Changing an antibody Fv against a BrnT family toxin

We start with an antibody Fv of 238 residues, modelled against a bacterial BrnT family toxin.

Here is the starting design: VH: EVQLLESGGGLVQPGGSLRLSCAASGFTFSSYAMSWVRQAPGKGLEWVSSISNSGSLTYYADSVKGRFTISRDNSKNTLYLQMNSLRAEDTAVYYCARLYFSSSAGSYPMDVWGQGTTVTVSS VL: QAVLTQPASLSASPGASASLTCTLRSGISVEYFAIYWYQQKPGSPPQYLLRYFSDSNKQQGSGVPSRFSGSKDASANAGILLISGLQSEDEADYYCMINYLGKSVFGGGTKLTVL

And here is the target: MQLAWDPKKAAYNLRKHGVSFKEAATVFGDPFTVTFGDPDHSTEENRYLTIGRSENQSMLIVVHADRGEEVRIISARRATPRERRFYEEKEQT

Every structure and binding effect I describe is a computed prediction, not a measurement. I label the binder's residues heavy or light, and number each chain sequentially.

The heavy chain gathers around target Phe32, using heavy Ala33, Ser52, Tyr59, Leu99 and Tyr108. Light Tyr32 rests against target Trp5, Lys22 and Ala25, CDR-L2 meets target Thr26 and Glu55, and CDR-L3 covers target Met1, Phe28 and Pro31. Each design is made from, and compared with, the current lead, initially this one.

1. We change heavy Tyr59 to Met in CDR-H2 and light Glu31 to Thr in CDR-L1. The predicted verdict is a large loss. The tyrosine lay against target Phe32 and hydrogen-bonded to the backbone of target Thr33, while the glutamate only grazed target Lys22. Now the Fv cannot be placed reliably. I suspect the missing ring and hydroxyl, but the changes come together.

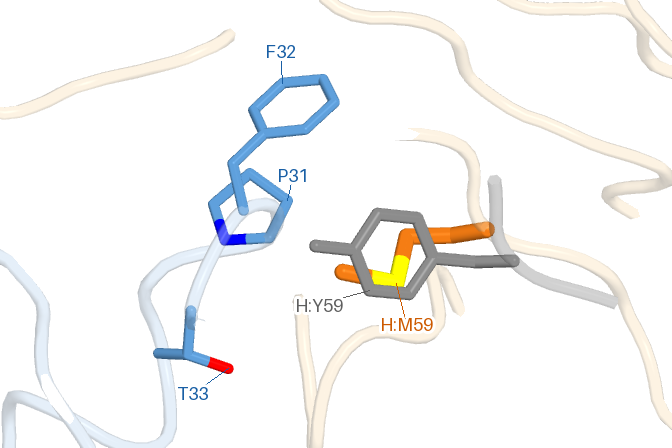
Heavy Tyr59 to Met, with the old side chain gray, the new one orange, and target Pro31, Phe32 and Thr33 blue. These views use one predicted model apiece and draw its polar contacts as dashes; the text follows the consensus of the predictions, so the two can differ.

2. If I had to sum up the prediction for light Ala34 to Pro, in CDR-L1, it would be "much worse". The alanine had no consistent target contact, yet with proline no dependable binding arrangement emerges. Proline restricts the backbone and removes an amide hydrogen, so it may disturb the loop.

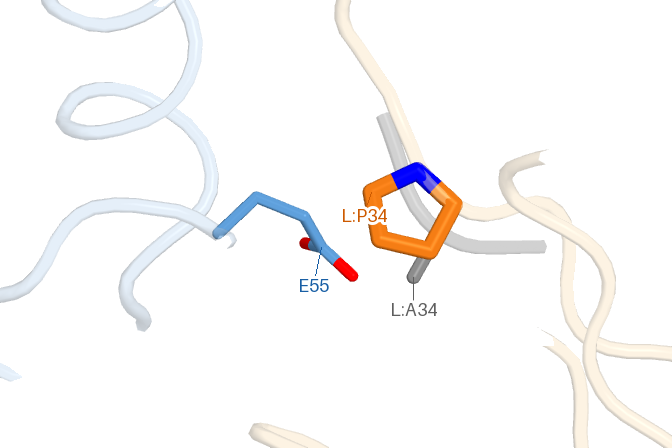
Light Ala34 to Pro, with target Glu55.

3. With heavy Leu57 to Arg, in CDR-H2, binding is predicted to be favoured. Like leucine, arginine lies against target Val34 and Lys90, but it also contacts target Tyr87 and hydrogen-bonds to the backbones of target Phe32 and Tyr87. Its hydrocarbon stem and polar tip seem to serve both purposes, outweighing lost contacts with target Glu91 and Gln92. This becomes the current lead.

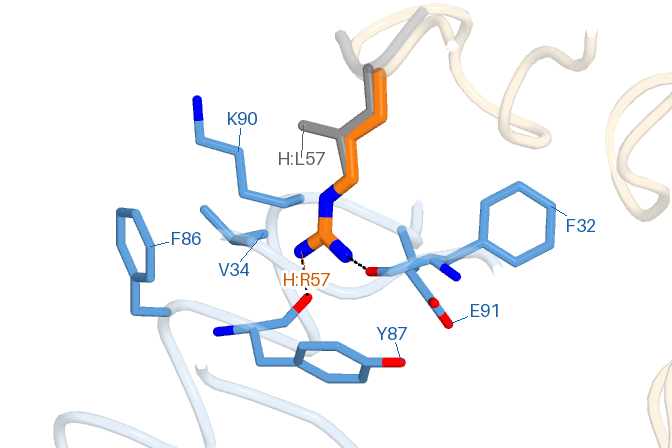
Heavy Leu57 to Arg, among target Phe32, Val34, Tyr87 and Lys90.

4. After heavy Ser30 to Thr, in CDR-H1, predicted affinity is about level with the current lead. Serine only brushed target Thr93, and threonine makes no lasting contact, so the extra methyl apparently has nothing to do. We keep serine.

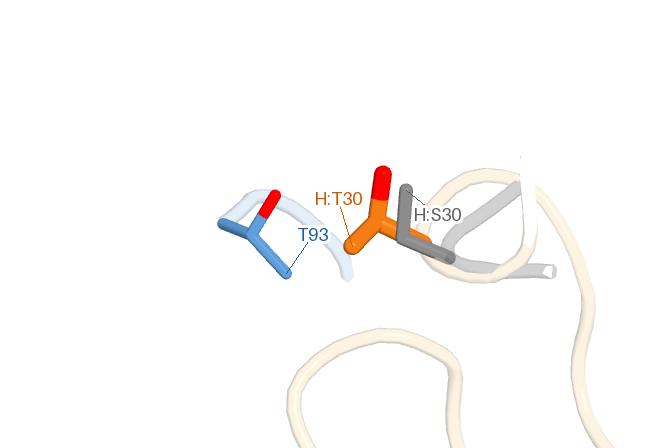
Heavy Ser30 to Thr, with target Thr93.

5. By the model's reckoning, light Ala34 to His with light Tyr100 to Ile, in CDR-L3, makes a far weaker binder. Isoleucine still touches target Met1 but lacks tyrosine's hydrogen bond to that backbone. Histidine, like alanine, only skims target Glu55, yet the salt bridge from light Arg51 to that glutamate disappears. Either change could be responsible.

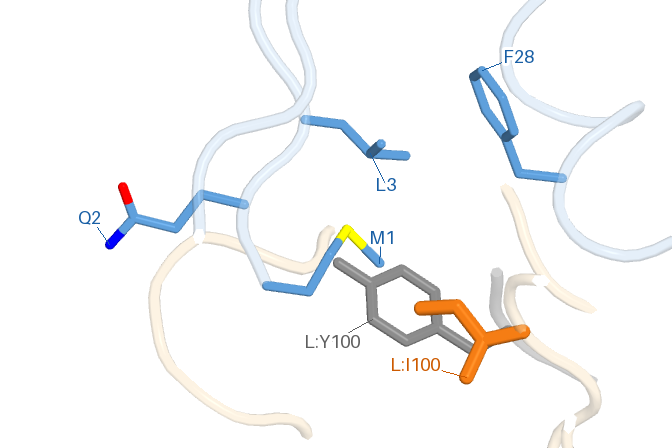
Light Tyr100 to Ile, with target Met1, Gln2, Leu3 and Phe28.

6. Changing light Ala34 to Arg should make binding much weaker, the prediction says. Arginine presses against target Glu55 without forming a salt bridge, and framework residue light Arg51 loses its own. Light Leu101 also leaves target Met1 and Val71. I infer that crowding counts for more here than complementary charge.

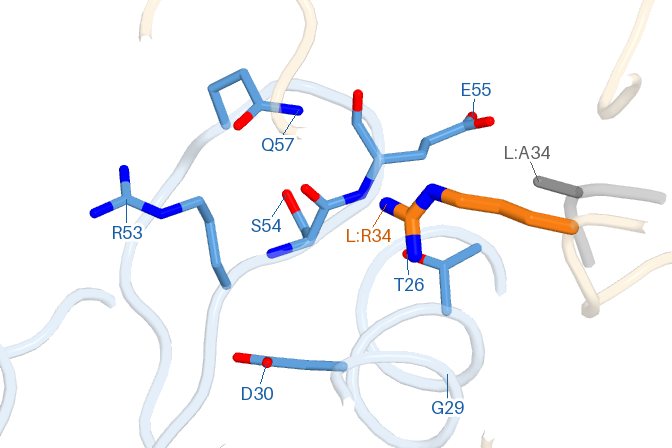
Light Ala34 to Arg, among target Thr26, Asp30, Arg53 and Glu55.

7. Next come heavy Ile51 to Thr, in CDR-H2, and light Glu31 to Asp. The computed verdict is roughly neutral. Either residue at heavy 51 hardly reaches target Phe32. The shorter aspartate drops the salt bridge that light Glu31 makes with target Lys22 in the current lead, suggesting that this pairing contributes little. Neither change is kept.

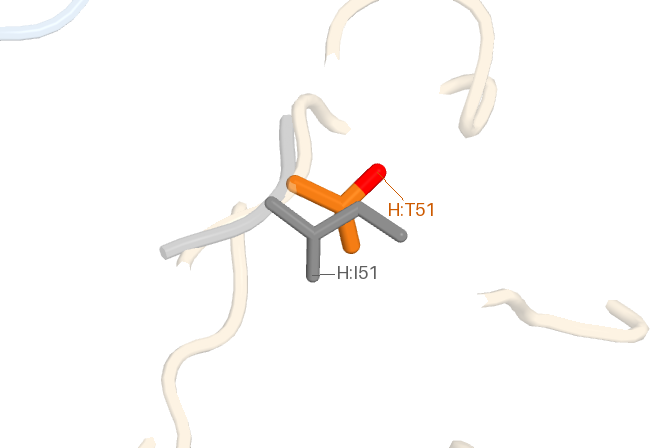
Heavy Ile51 to Thr, with no target residue near enough to draw.

8. Take light Ala34 to Pro again, now alongside heavy Arg57. In short, the prediction is far worse. Proline sits against target Glu55, which alanine scarcely reached. The contacts don't explain the loss, though backbone strain or crowding remains plausible.

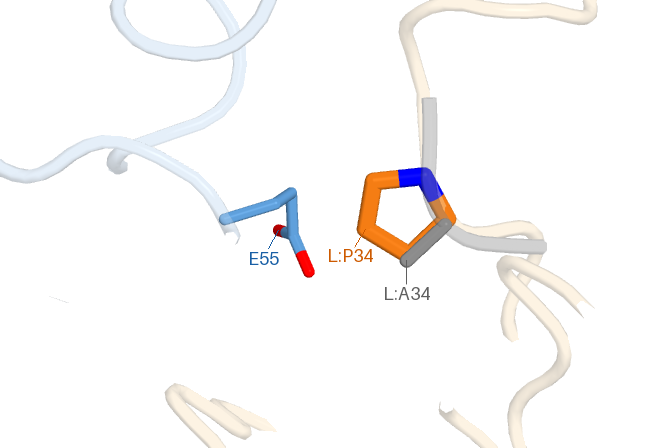
Light Ala34 to Pro, beside target Glu55.

9. With heavy Ala105 to Thr in CDR-H3 and light Ile28 to Thr in CDR-L1, the modelled interaction is more favourable. Two glancing contacts firm up: the backbone of heavy Thr105 hydrogen-bonds to target Gln57, and light Thr28 settles against target Met1. Light Tyr100 gains contact with target Phe28 but loses its hydrogen bond to target Met1. I can't divide the credit, and both changes enter the current lead.

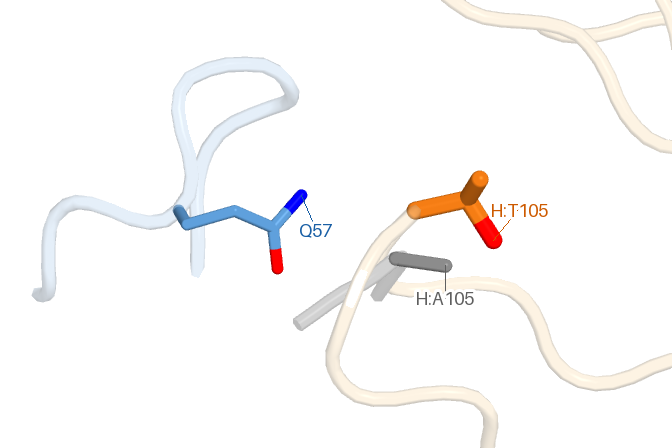
Heavy Ala105 to Thr, with target Gln57.

10. After light Asn99 to Tyr and light Leu101 to Arg, both in CDR-L3, the binder shows a predicted gain in affinity. Tyrosine covers target Gly29 and Pro31, as asparagine did. Arginine preserves leucine's packing and backbone hydrogen bond with target Phe28, while adding contact with target Val71 and a salt bridge to target Asp66, which leucine could never make. The bonding to target Gln57 moves to the backbones of heavy Ser103 and Ser104. We carry both changes forward.

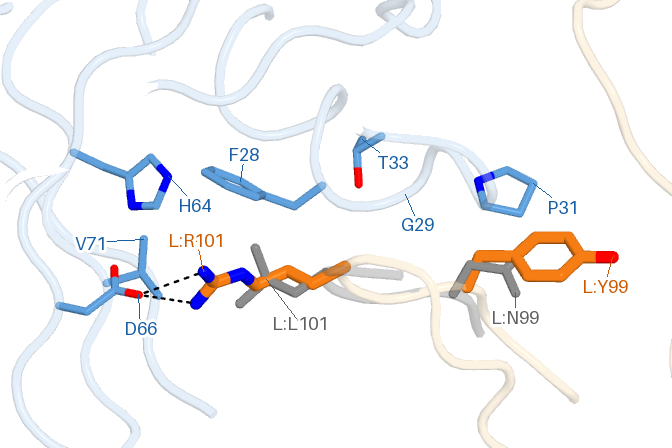
Light Leu101 to Arg and Asn99 to Tyr, with target Phe28, Gly29, Pro31, Asp66 and Val71.

11. As modelled, heavy Ser52 to Arg, in CDR-H2, binds about as well as the current lead. It retains serine's contact with target Phe32 and hydrogen-bonds to the backbone of target Tyr87, but heavy Arg57 loses its bonds to both. One arginine seems merely to displace the other, and serine stays.

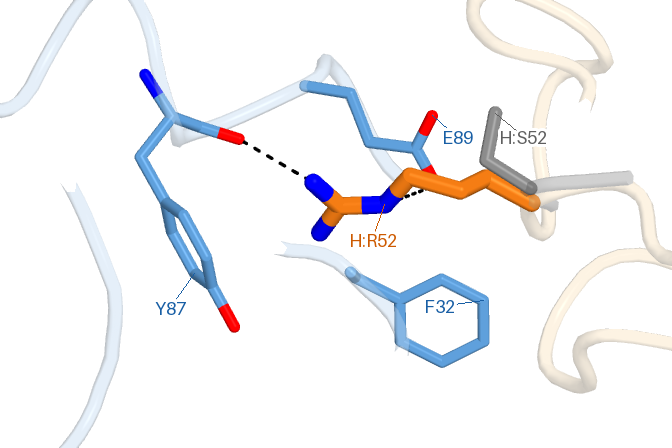
Heavy Ser52 to Arg, with target Phe32, Tyr87 and Glu89.

12. Changing heavy Asn53 to His in CDR-H2 and light Asn57 to Gly in CDR-L2 is expected to make little difference to binding. Histidine brushes target Glu88 and Glu89, where asparagine had no stable contact. Glycine gives up hydrogen bonds to the backbone and side chain of target Glu55. Perhaps those bonds do little more than replace bonds to water. We take neither change.

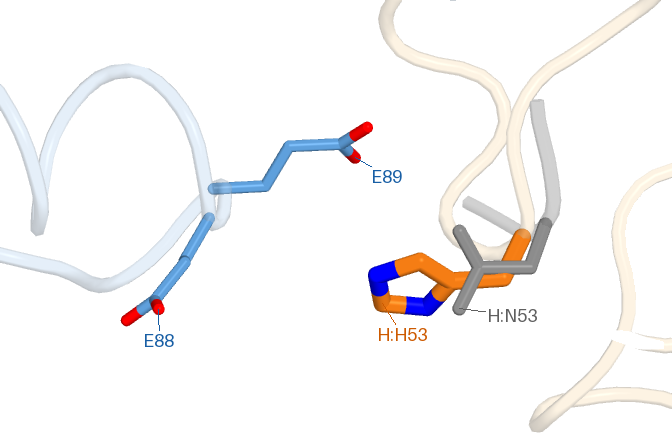
Heavy Asn53 to His, with target Glu88 and Glu89.

13. Now we change light Glu31 to Gly, and the predicted verdict is about neutral. The salt bridge to target Lys22 goes, as it did with aspartate, strengthening the inference that it is dispensable. The current lead stands.

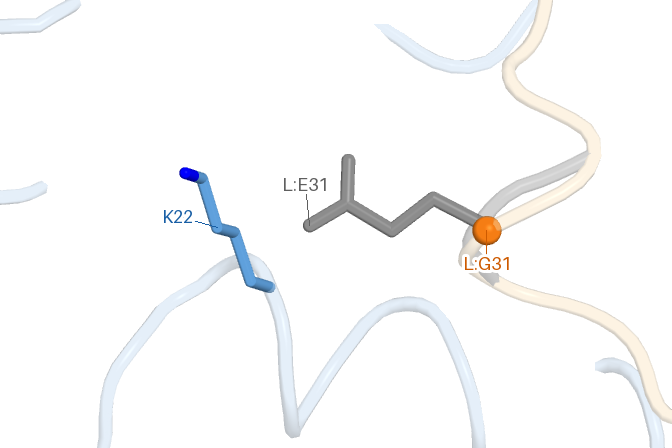
Light Glu31 to Gly, with target Lys22.

14. For heavy Ser54 to Phe in CDR-H2 with light Tyr32 to Asp in CDR-L1, my summary of the prediction is "much worse". Aspartate abandons the tyrosine's patch on target Trp5, Lys22 and Ala25, and the Fv shifts. Heavy 54, formerly just touching target Gln92, now lies against target Thr26 and Glu55. A small charged group probably replaces that ring poorly, though the new phenylalanine could also drive the move.

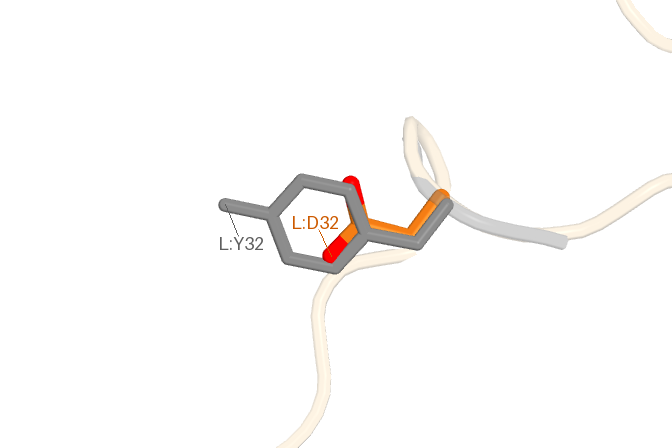
Light Tyr32 to Asp, with the old binder laid onto the new pose and no target residue near enough to draw.

15. With light Thr28 to Ile and light Ala34 to Pro, binding is predicted to be disfavoured. Isoleucine keeps threonine's contact with target Met1 but loses target Leu3, and proline again leans on target Glu55. Proline's earlier results make it the likelier cause, but we can't isolate the effect of light 28.

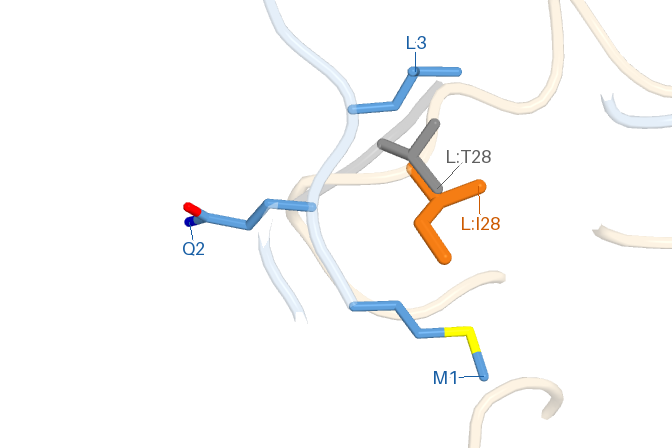
Light Thr28 to Ile, with target Met1, Gln2 and Leu3.

16. After light Phe53 to Tyr, in CDR-L2, computed affinity roughly matches the current lead. Both rings rest on target Thr26 and Glu55, and the hydroxyl finds no new partner on the target. We keep phenylalanine.

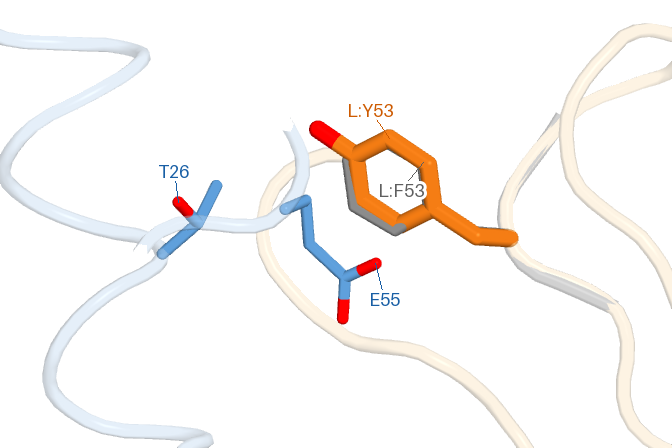
Light Phe53 to Tyr, with target Thr26 and Glu55.

17. By the model's estimate, light Phe53 to Leu with light Tyr100 to Pro gives a far weaker binder. Leucine holds target Glu55 but loses target Thr26, while proline scarcely reaches target Met1 and Phe28, which tyrosine covered. Losing either ring could matter, as could constraining the CDR-L3 backbone.

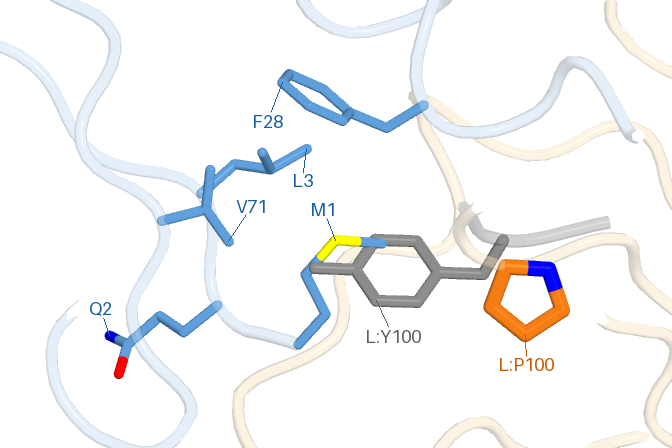
Light Tyr100 to Pro, with target Met1, Leu3, Phe28 and Val71.

18. Changing light Tyr99 to Asn is expected to leave binding about the same. Either side chain covers target Gly29 and Pro31. This undoes half of design 10 at no evident cost, pointing to light Arg101 as the source of that gain. The current lead keeps its tyrosine.

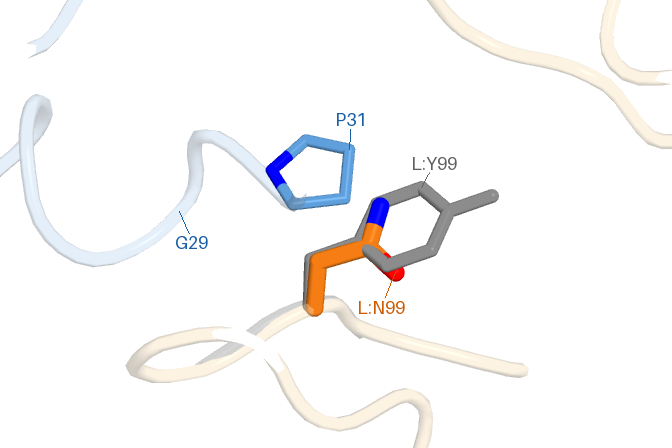
Light Tyr99 to Asn, with target Gly29 and Pro31.

The best overall is design 10, carrying heavy Leu57 to Arg and Ala105 to Thr, plus light Ile28 to Thr, Asn99 to Tyr and Leu101 to Arg. It is predicted to bind far better than the start, with a confidently modelled interface.

Here is its sequence: VH: EVQLLESGGGLVQPGGSLRLSCAASGFTFSSYAMSWVRQAPGKGLEWVSSISNSGSRTYYADSVKGRFTISRDNSKNTLYLQMNSLRAEDTAVYYCARLYFSSSTGSYPMDVWGQGTTVTVSS VL: QAVLTQPASLSASPGASASLTCTLRSGTSVEYFAIYWYQQKPGSPPQYLLRYFSDSNKQQGSGVPSRFSGSKDASANAGILLISGLQSEDEADYYCMIYYRGKSVFGGGTKLTVL

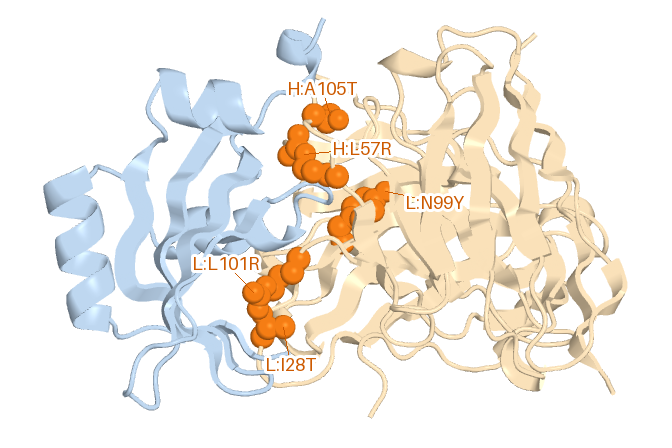
The whole final complex, with the target pale blue, the binder pale orange, and side chains that differ from the start as orange spheres.

So what does this target want? The predictions favour enclosing target Phe32 with small residues at heavy 33 and 52, leucine at heavy 99, and tyrosines at heavy 59 and 108, though most of that cluster goes untested. The clearest gains come from arginines that preserve packing while reaching a polar partner: heavy 57 for the backbone of target Phe32 and Tyr87, and light 101 for target Asp66. Threonines at heavy 105 and light 28 are favoured as a pair.

The predictions also favour keeping aromatic rings at heavy 59 and light 32, 53 and 100, although each is removed only alongside another change. They are fairly indifferent to the replacements tried at heavy 30 and light 99, and to losing the polar contacts of light 31 and 57. Finally, they favour alanine at light 34, and argue against proline or bulky side chains there, even though that alanine hardly meets the target.